Substitutions in a nanobody designed against the formate dehydrogenase F4B subunit

The target is the formate dehydrogenase F4B subunit from Pseudomonadota: MSTGSDPREERFIALSEAVAERGPPMMAAMLLVTAHMGICSDSRSFARIFGVEHALVLRELVAMEIETRLVTILRRDRSQRVHYAPGEAAEDLLAHAETALAI

The starting nanobody, numbered sequentially along its chain, was: QVQLQESGGGLVQPGGSLRLSCAASGFTISDYSMRWYRQAPGEEREFVAFISFLFGYTNYADSVKGRFTISRDNGKNTLYLQMNSLKPEDTAVYFCVAEDEDGRRSWGQGTQVTVSS

In silico complex, binder last:
Amino acid sequence: MSTGSDPREERFIALSEAVAERGPPMMAAMLLVTAHMGICSDSRSFARIFGVEHALVLRELVAMEIETRLVTILRRDRSQRVHYAPGEAAEDLLAHAETALAI
Amino acid sequence: QVQLQESGGGLVQPGGSLRLSCAASGFTISDYSMRWYRQAPGEEREFVAFISFLFGYTNYADSVKGRFTISRDNGKNTLYLQMNSLKPEDTAVYFCVAEDEDGRRSWGQGTQVTVSS
């Protein structure tokens, strides 16, 4: 349950829901949207912001890169932190989500 | 150093309410994602509630959704857990937990909550 009145948080939720409606699981949508909005672009920060297990985030990012090409993994540092960006397959999803919210 | 001190536990009847507090020192609570966990005798620690450092995003264990509310007062550097409609199965020691940037967790000493007729 979210209780924030932060406009950035409200937009994050709305974009994530719009992306997930087009196919990706909600965690994948959230990972894409956090990077898209510039909130965070690494696995550890995501895990900390949303209170999810870091190992689960890592598995999701790998699946997104290999199976769907929704992310590109840029590097992995010494704490197993993975840095990533939205992949080419995510461009249409993010564009459609932005259009859906503008209406 | 990071220190967390829980308080507000006690004995309460089923259906009653309690508010737990977790006073933080040695760090600024708004910079950390915070959690409540609980542990009944002979059981593993169980996640109860989460509040994000960045957003007002919160999450709860299914067993407490709609009854418990996590919040914080940054001016008092204190985390809260409002517990309503308490049940005997909520009986446990409750711990507050802070998670830093690297995923390291700091735990309080716990406060006992007992729900009994």

All structures and binding outcomes here are computational estimates, and none has been measured.

The first trial was p.Asp100Leu, in CDR3, where the aspartate only grazed target Arg48. It ranked far worse than the starting design, which stayed the reference. The complex could not be modelled reliably. Removing a negative charge near an arginine may have mattered despite the slight contact.

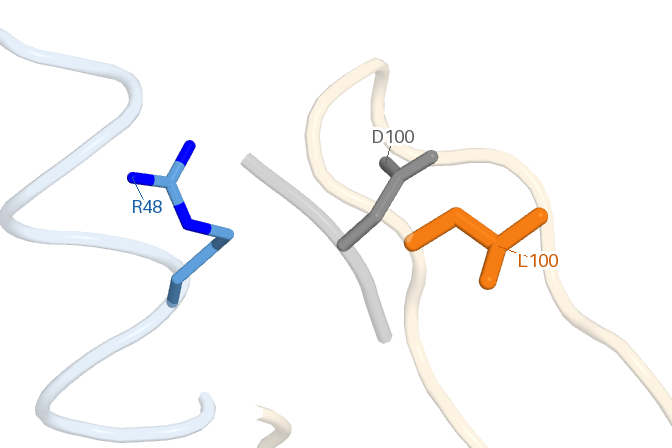
Close-up of p.Asp100Leu beside target Arg48, with the old side chain gray, the new one orange and target residues blue. Throughout, dashed lines are the polar contacts of just the one model drawn; the text follows the consensus of the predictions, so the two can differ.

Next, p.Asp100Phe replaced the same aspartate with an aromatic ring. It too ranked far worse, leaving no dependable binding geometry. Both replacements were bulkier and uncharged, so either size or lost charge could be responsible.

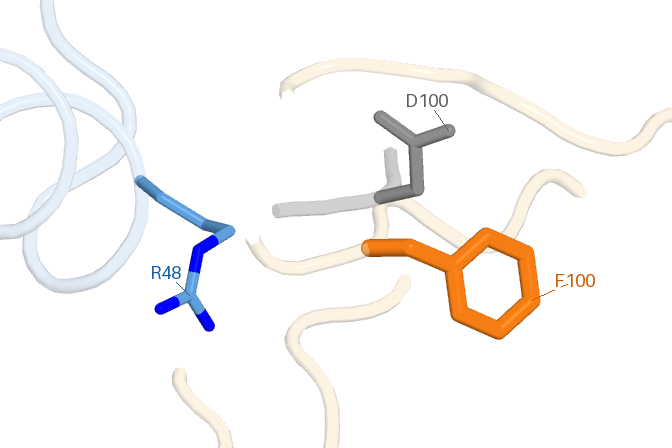
Close-up of p.Asp100Phe with target Arg48.

In p.Ser33Asp/p.Tyr57Phe/p.Thr58Val, the CDR1 serine had hydrogen-bonded to the backbone of target Arg48. In CDR2, Tyr57 had rested on target Phe50 and Thr58 had hydrogen-bonded to target Met1. The trio was predicted to diminish binding greatly, and the nanobody's placement became uncertain. Disrupted hydrogen bonding is plausible, but no single substitution can be blamed.

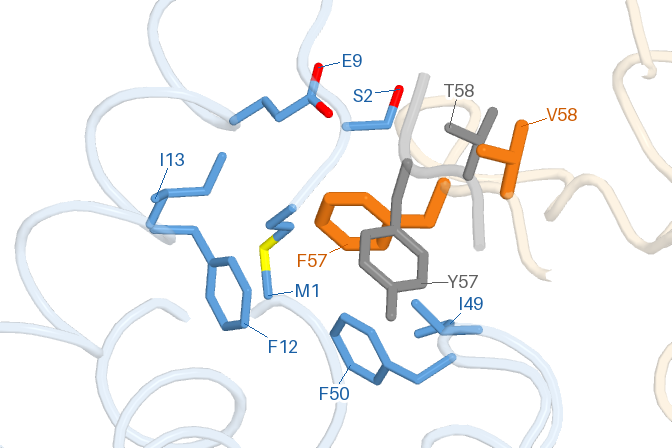
Close-up of p.Tyr57Phe/p.Thr58Val with target residues including Met1 and Phe50.

The trial p.Ile29Phe/p.Tyr57Ile/p.Glu101Asp changed a CDR1 residue without steady target contact, the tyrosine on target Phe50, and a CDR3 glutamate that brushed target Arg44, Arg48 and Arg81. It ranked better and became the reference. Phe29 made no lasting contact, and Ile57 still lay against target Phe50. Asp101 formed salt bridges with target Arg48 and Arg81, plus a backbone hydrogen bond to Arg81. The shorter side chain probably positioned its charge better, although the other substitutions may have contributed.

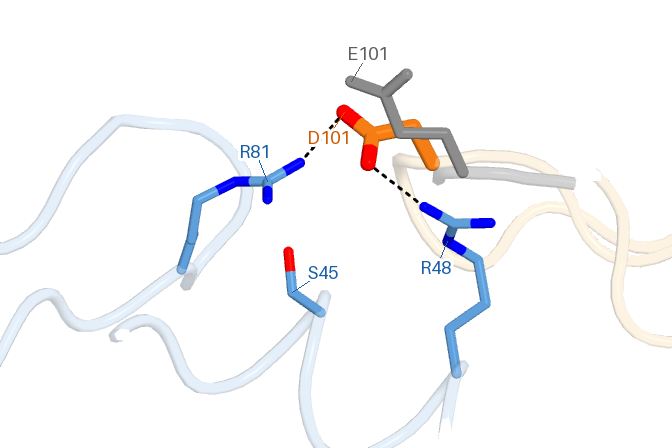
Close-up of p.Glu101Asp with target Ser45, Arg48 and Arg81.

With p.Ser52Trp, a CDR2 serine that hydrogen-bonded to the backbone of target Ile49 became tryptophan. This ranked far below the reference, and no credible complex emerged. A position so close to the target's backbone probably lacked room for a large side chain.

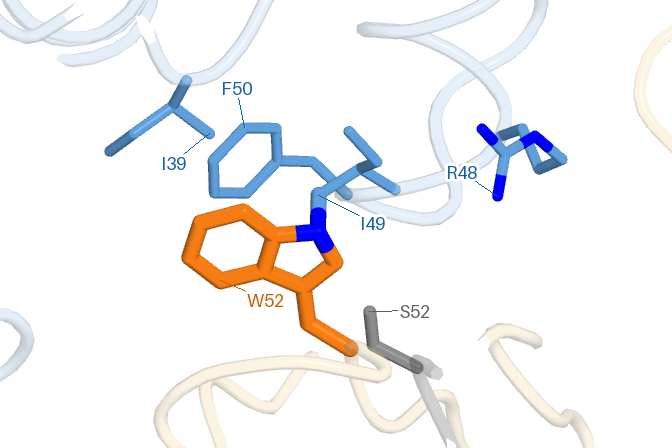
Close-up of p.Ser52Trp with target Ile39, Arg48, Ile49 and Phe50.

The nanobody's own Phe50, in CDR2, lay against target Phe50 and Gly51, where a helix ends. Replacing it through p.Phe50Leu was predicted to diminish binding sharply, with the docking left unresolved. Leucine is also hydrophobic, so the ring's flat shape seems to have mattered.

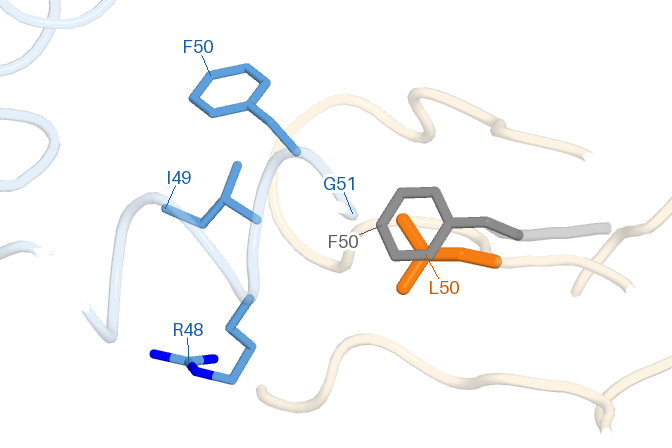
Close-up of p.Phe50Leu with target Arg48, Ile49, Phe50 and Gly51.

Then came p.Phe53Ser/p.Phe55Tyr/p.Arg105Phe. In CDR2, Phe53 had leaned on target Arg48 and Ile49, and Phe55 on target Arg8, Glu9, Phe12 and Ile39. Arg105, in CDR3, had only skimmed target Glu53. The variant ranked far worse and could not be placed with confidence. Serine offered little surface and tyrosine added a hydroxyl that might not fit, but their effects could not be separated.

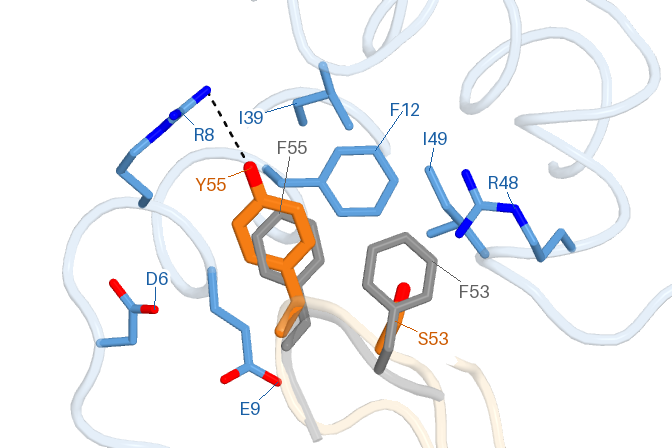
Close-up of p.Phe55Tyr/p.Phe53Ser with target residues including Phe12, Ile39, Arg48 and Ile49.

The combination p.Phe50Asn/p.Gly56Tyr/p.Asp101Glu altered the ring on target Phe50 and Gly51, a CDR2 glycine just reaching target Ser2, and the aspartate bridging target Arg48 and Arg81. It ranked far worse, with no trustworthy interface. Losing the ring and lengthening the acid were both plausible causes, as was the bulk added at position 56.

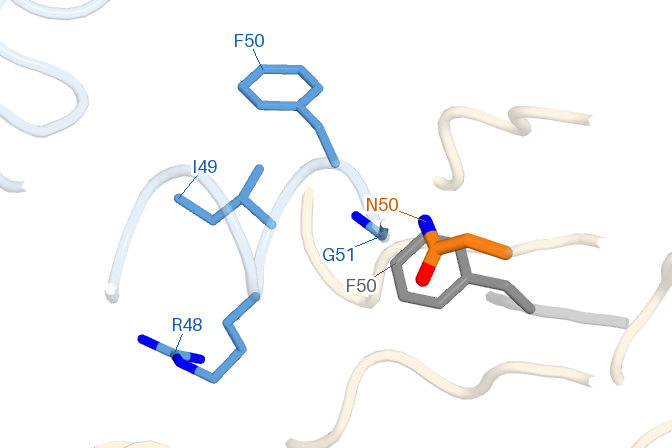
Close-up of p.Phe50Asn with target Arg48, Ile49, Phe50 and Gly51.

Within CDR2, p.Ser52Arg/p.Leu54Ile/p.Gly56Glu replaced the serine bonded to the backbone of target Ile49, the leucine resting on that same residue, and the glycine near target Ser2. Predicted binding was greatly diminished, and the arrangement of the chains was unclear. Arginine may have crowded position 52, as tryptophan seemed to, though it was not tested alone.

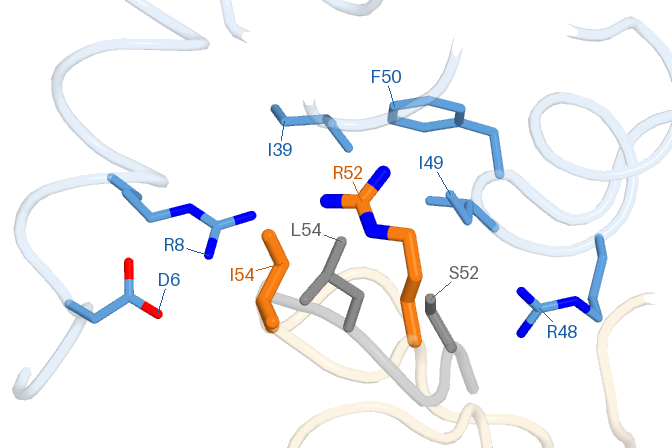
Close-up of p.Ser52Arg/p.Leu54Ile with target residues including Ile39, Arg48 and Ile49.

In p.Phe50Leu/p.Phe53Tyr/p.Glu99Lys, the old rings had covered target Arg48 through Gly51, while CDR3's Glu99 had lightly touched target Arg48. This ranked far worse and gave no reliable complex. Leucine at position 50 had been enough for that on its own, so little could be learned about the other two substitutions.

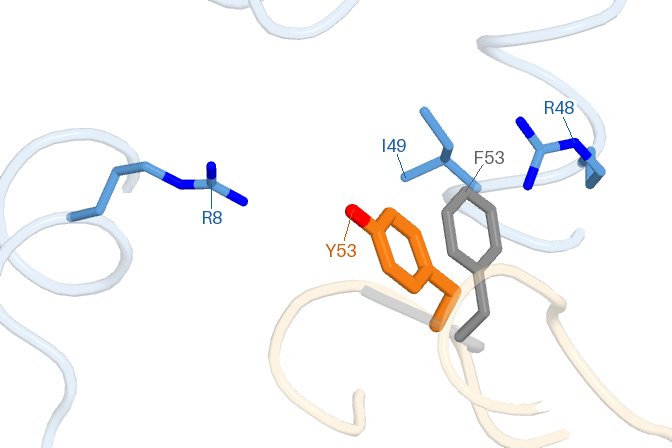
Close-up of p.Phe53Tyr with target Arg8, Arg48 and Ile49.

The single substitution p.Asp101Gly removed the side chain that paired with target Arg48 and Arg81. It ranked worse. Gly101 only brushed target Arg44, Arg48 and Arg81, and the nanobody's Glu99 settled against Arg48. The salt bridges and backbone hydrogen bond from position 101 were gone, supporting the idea that the aspartate helped anchor CDR3.

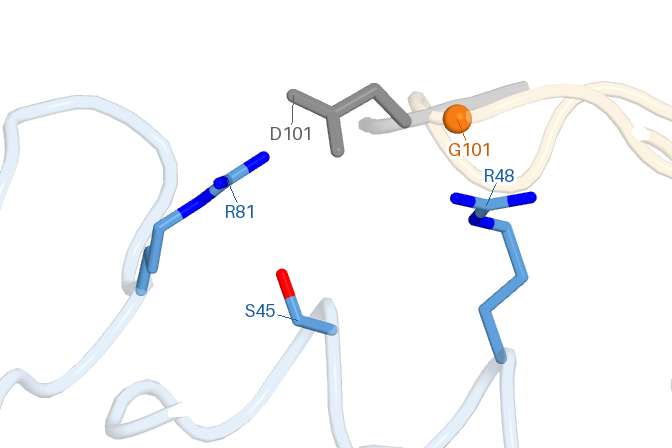
Close-up of p.Asp101Gly with target Ser45, Arg48 and Arg81.

Next was p.Gly56Ser, at the CDR2 glycine that grazed target Ser2. It was predicted to boost binding and was carried forward in the new reference. Ser56 made only faint contact with target Ser2 and Glu9, which hardly explains the gain. Serine is less flexible than glycine and may have steadied the loop.

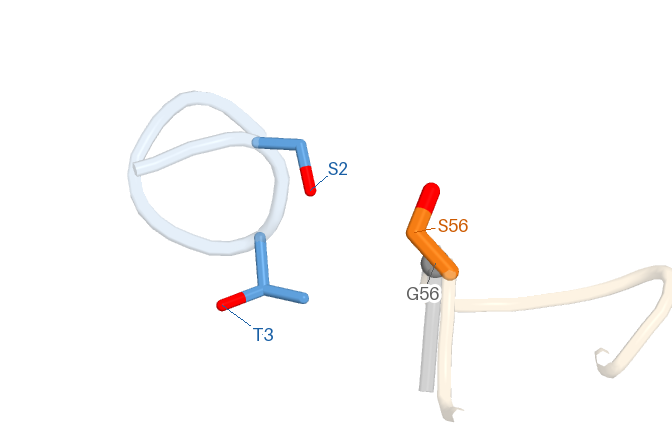
Close-up of p.Gly56Ser with target Ser2 and Thr3.

The trial p.Phe50Tyr/p.Phe55Arg/p.Asp101Lys changed the ring on target Phe50 and Gly51, the ring against target Arg8, Glu9, Phe12 and Ile39, and the aspartate held by target Arg48 and Arg81. It ranked far worse, without a convincing bound structure. Both new positive charges would have faced target arginines, so repulsion was plausible, but the tyrosine could also have been responsible.

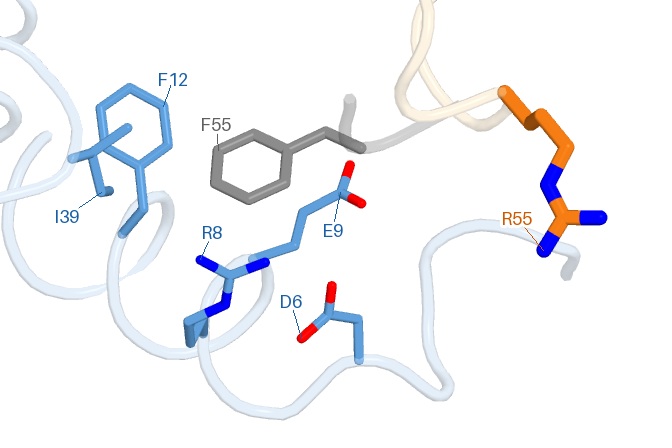
Close-up of p.Phe55Arg, laid onto the earlier design's pose, with target Asp6, Arg8, Glu9, Phe12 and Ile39.

With p.Phe53Asp/p.Phe55Trp/p.Arg104Val, the residues replaced were the ring on target Arg48 and Ile49, the ring on the patch around target Phe12, and a CDR3 arginine with no steady contact. The variant ranked better and took over as the reference. Asp53 formed a salt bridge with target Arg48. Trp55 kept the contacts with target Arg8, Glu9, Phe12 and Ile39 and also reached target Asp6, to which it hydrogen-bonded. Val104 had no consistent contact.

Meanwhile, the nanobody's Asp31 and Ser33 lost their hydrogen bonds to target Arg48, and its Asn59 lost one to the backbone of target Phe50. The new charge pair and the larger ring, with its NH donor, may have outweighed those losses, though neither was tested alone.

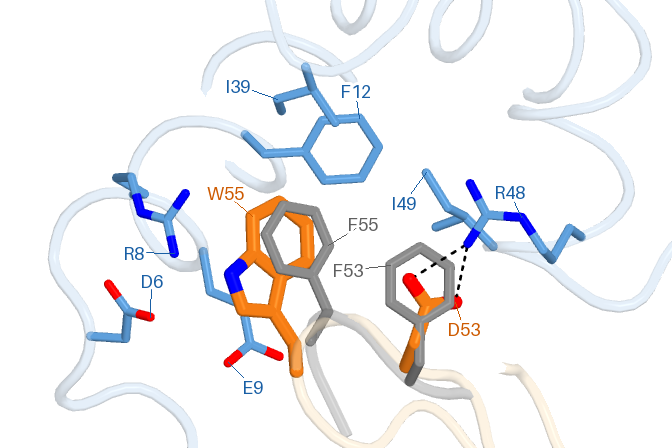
Close-up of p.Phe55Trp/p.Phe53Asp with target residues including Asp6, Phe12, Ile39 and Arg48.

Then p.Leu54Glu put an acid in place of the leucine lying on target Ile49. It was predicted to diminish binding substantially. Glu54 still touched Ile49, and the nanobody's Asn59 regained its hydrogen bond to the backbone of target Phe50. The likely cost was holding a charge against a hydrophobic side chain without a salt bridge to compensate.

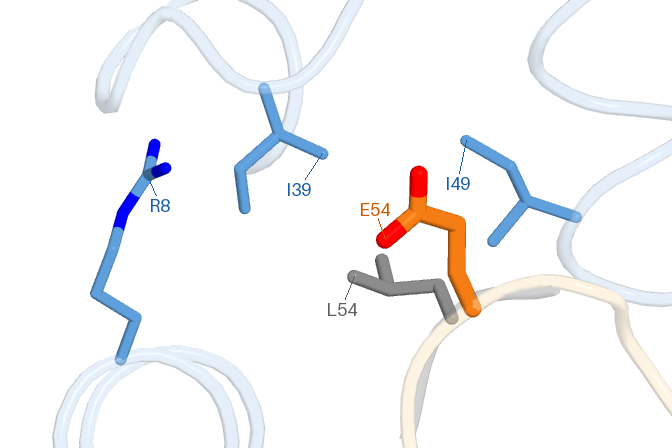
Close-up of p.Leu54Glu with target Arg8, Ile39 and Ile49.

On its own, p.Phe50Tyr added a hydroxyl to the ring resting on target Phe50 and Gly51. It ranked far worse. Tyr50 kept those contacts and gained a hydrogen bond to the backbone of target Arg48, while the nanobody's Ser52 pressed against target Ile49. These contacts do not explain the drop, though burying the hydroxyl may have cost more than its bond returned.

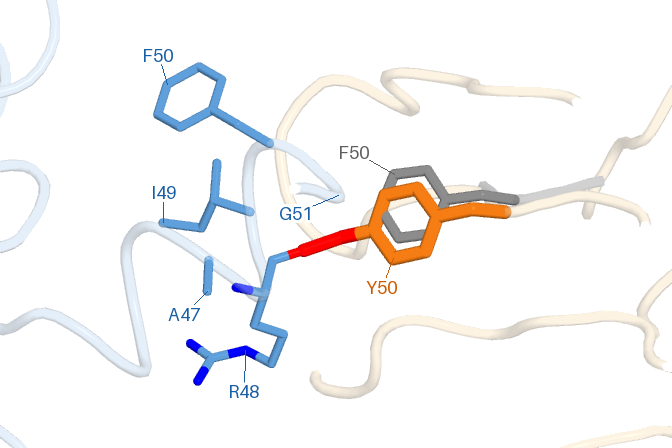
Close-up of p.Phe50Tyr with target Ala47, Arg48, Ile49, Phe50 and Gly51.

In p.Phe50Pro/p.Trp55Phe/p.Gly103Ala, Phe50 had covered target Phe50 and Gly51, Trp55 had spanned the Phe12 patch and bonded to target Asp6, and CDR3's Gly103 had grazed target Arg44. The variant ranked far worse, and its position on the target was undetermined. Proline, which removes the aromatic ring and constrains the backbone, was the likeliest cause, since phenylalanine at position 55 had been tolerated earlier.

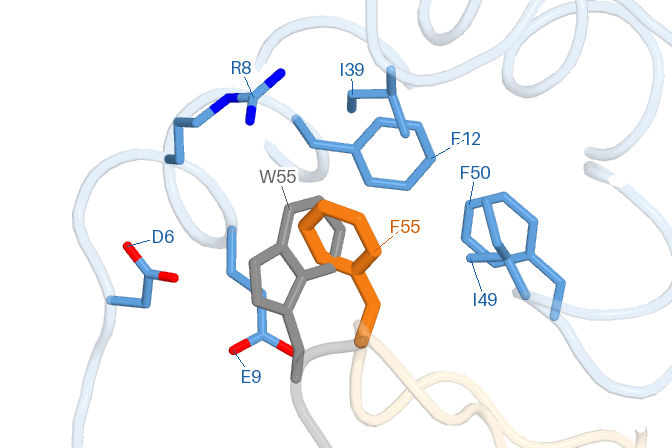
Close-up of p.Trp55Phe with target residues including Asp6, Arg8, Phe12 and Ile39.

The best design overall carried p.Ile29Phe/p.Phe53Asp/p.Phe55Trp/p.Gly56Ser/p.Tyr57Ile/p.Glu101Asp/p.Arg104Val. It ranked far better than the start, and its interface was predicted with moderate confidence.

Its sequence was: QVQLQESGGGLVQPGGSLRLSCAASGFTFSDYSMRWYRQAPGEEREFVAFISDLWSITNYADSVKGRFTISRDNGKNTLYLQMNSLKPEDTAVYFCVAEDDDGVRSWGQGTQVTVSS

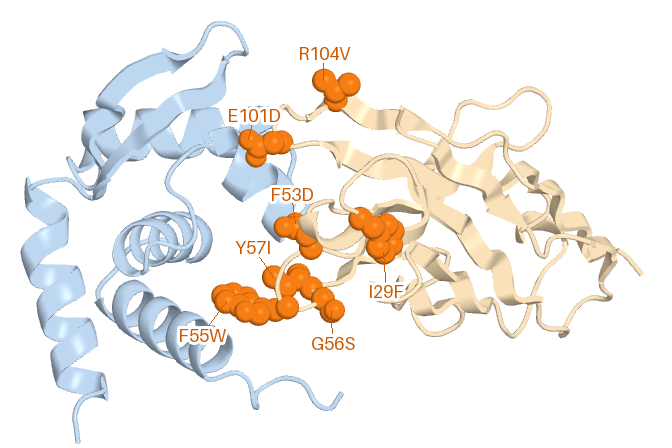
The whole final complex, with the target pale blue, the nanobody pale orange and side chains that differ from the start as orange spheres.

For this target, the predictions favor hydrophobic CDR2 contacts alongside acids that meet its arginines. On the nanobody, that means phenylalanine at 50 against target Phe50 and Gly51, leucine at 54 on target Ile49, and isoleucine at 57 on target Phe50. Position 55 suits a large aromatic, with tryptophan covering the patch around target Phe12 and Ile39 and bonding to Asp6. Serine is favored at 52, where it bonds to the target's backbone, and at 56. Aspartates at 53, 101 and 102 pair with target Arg48, Arg81 or both, with Asp102 also making a backbone hydrogen bond to target Arg44.

The predictions argue against replacing the nanobody's Phe50, even conservatively, and against bulk at 52, an acid at 54, large hydrophobic residues at 100 or removal of the Asp101 side chain. Positive charge facing the target's arginines also looks unfavorable, though it was tried only in combinations.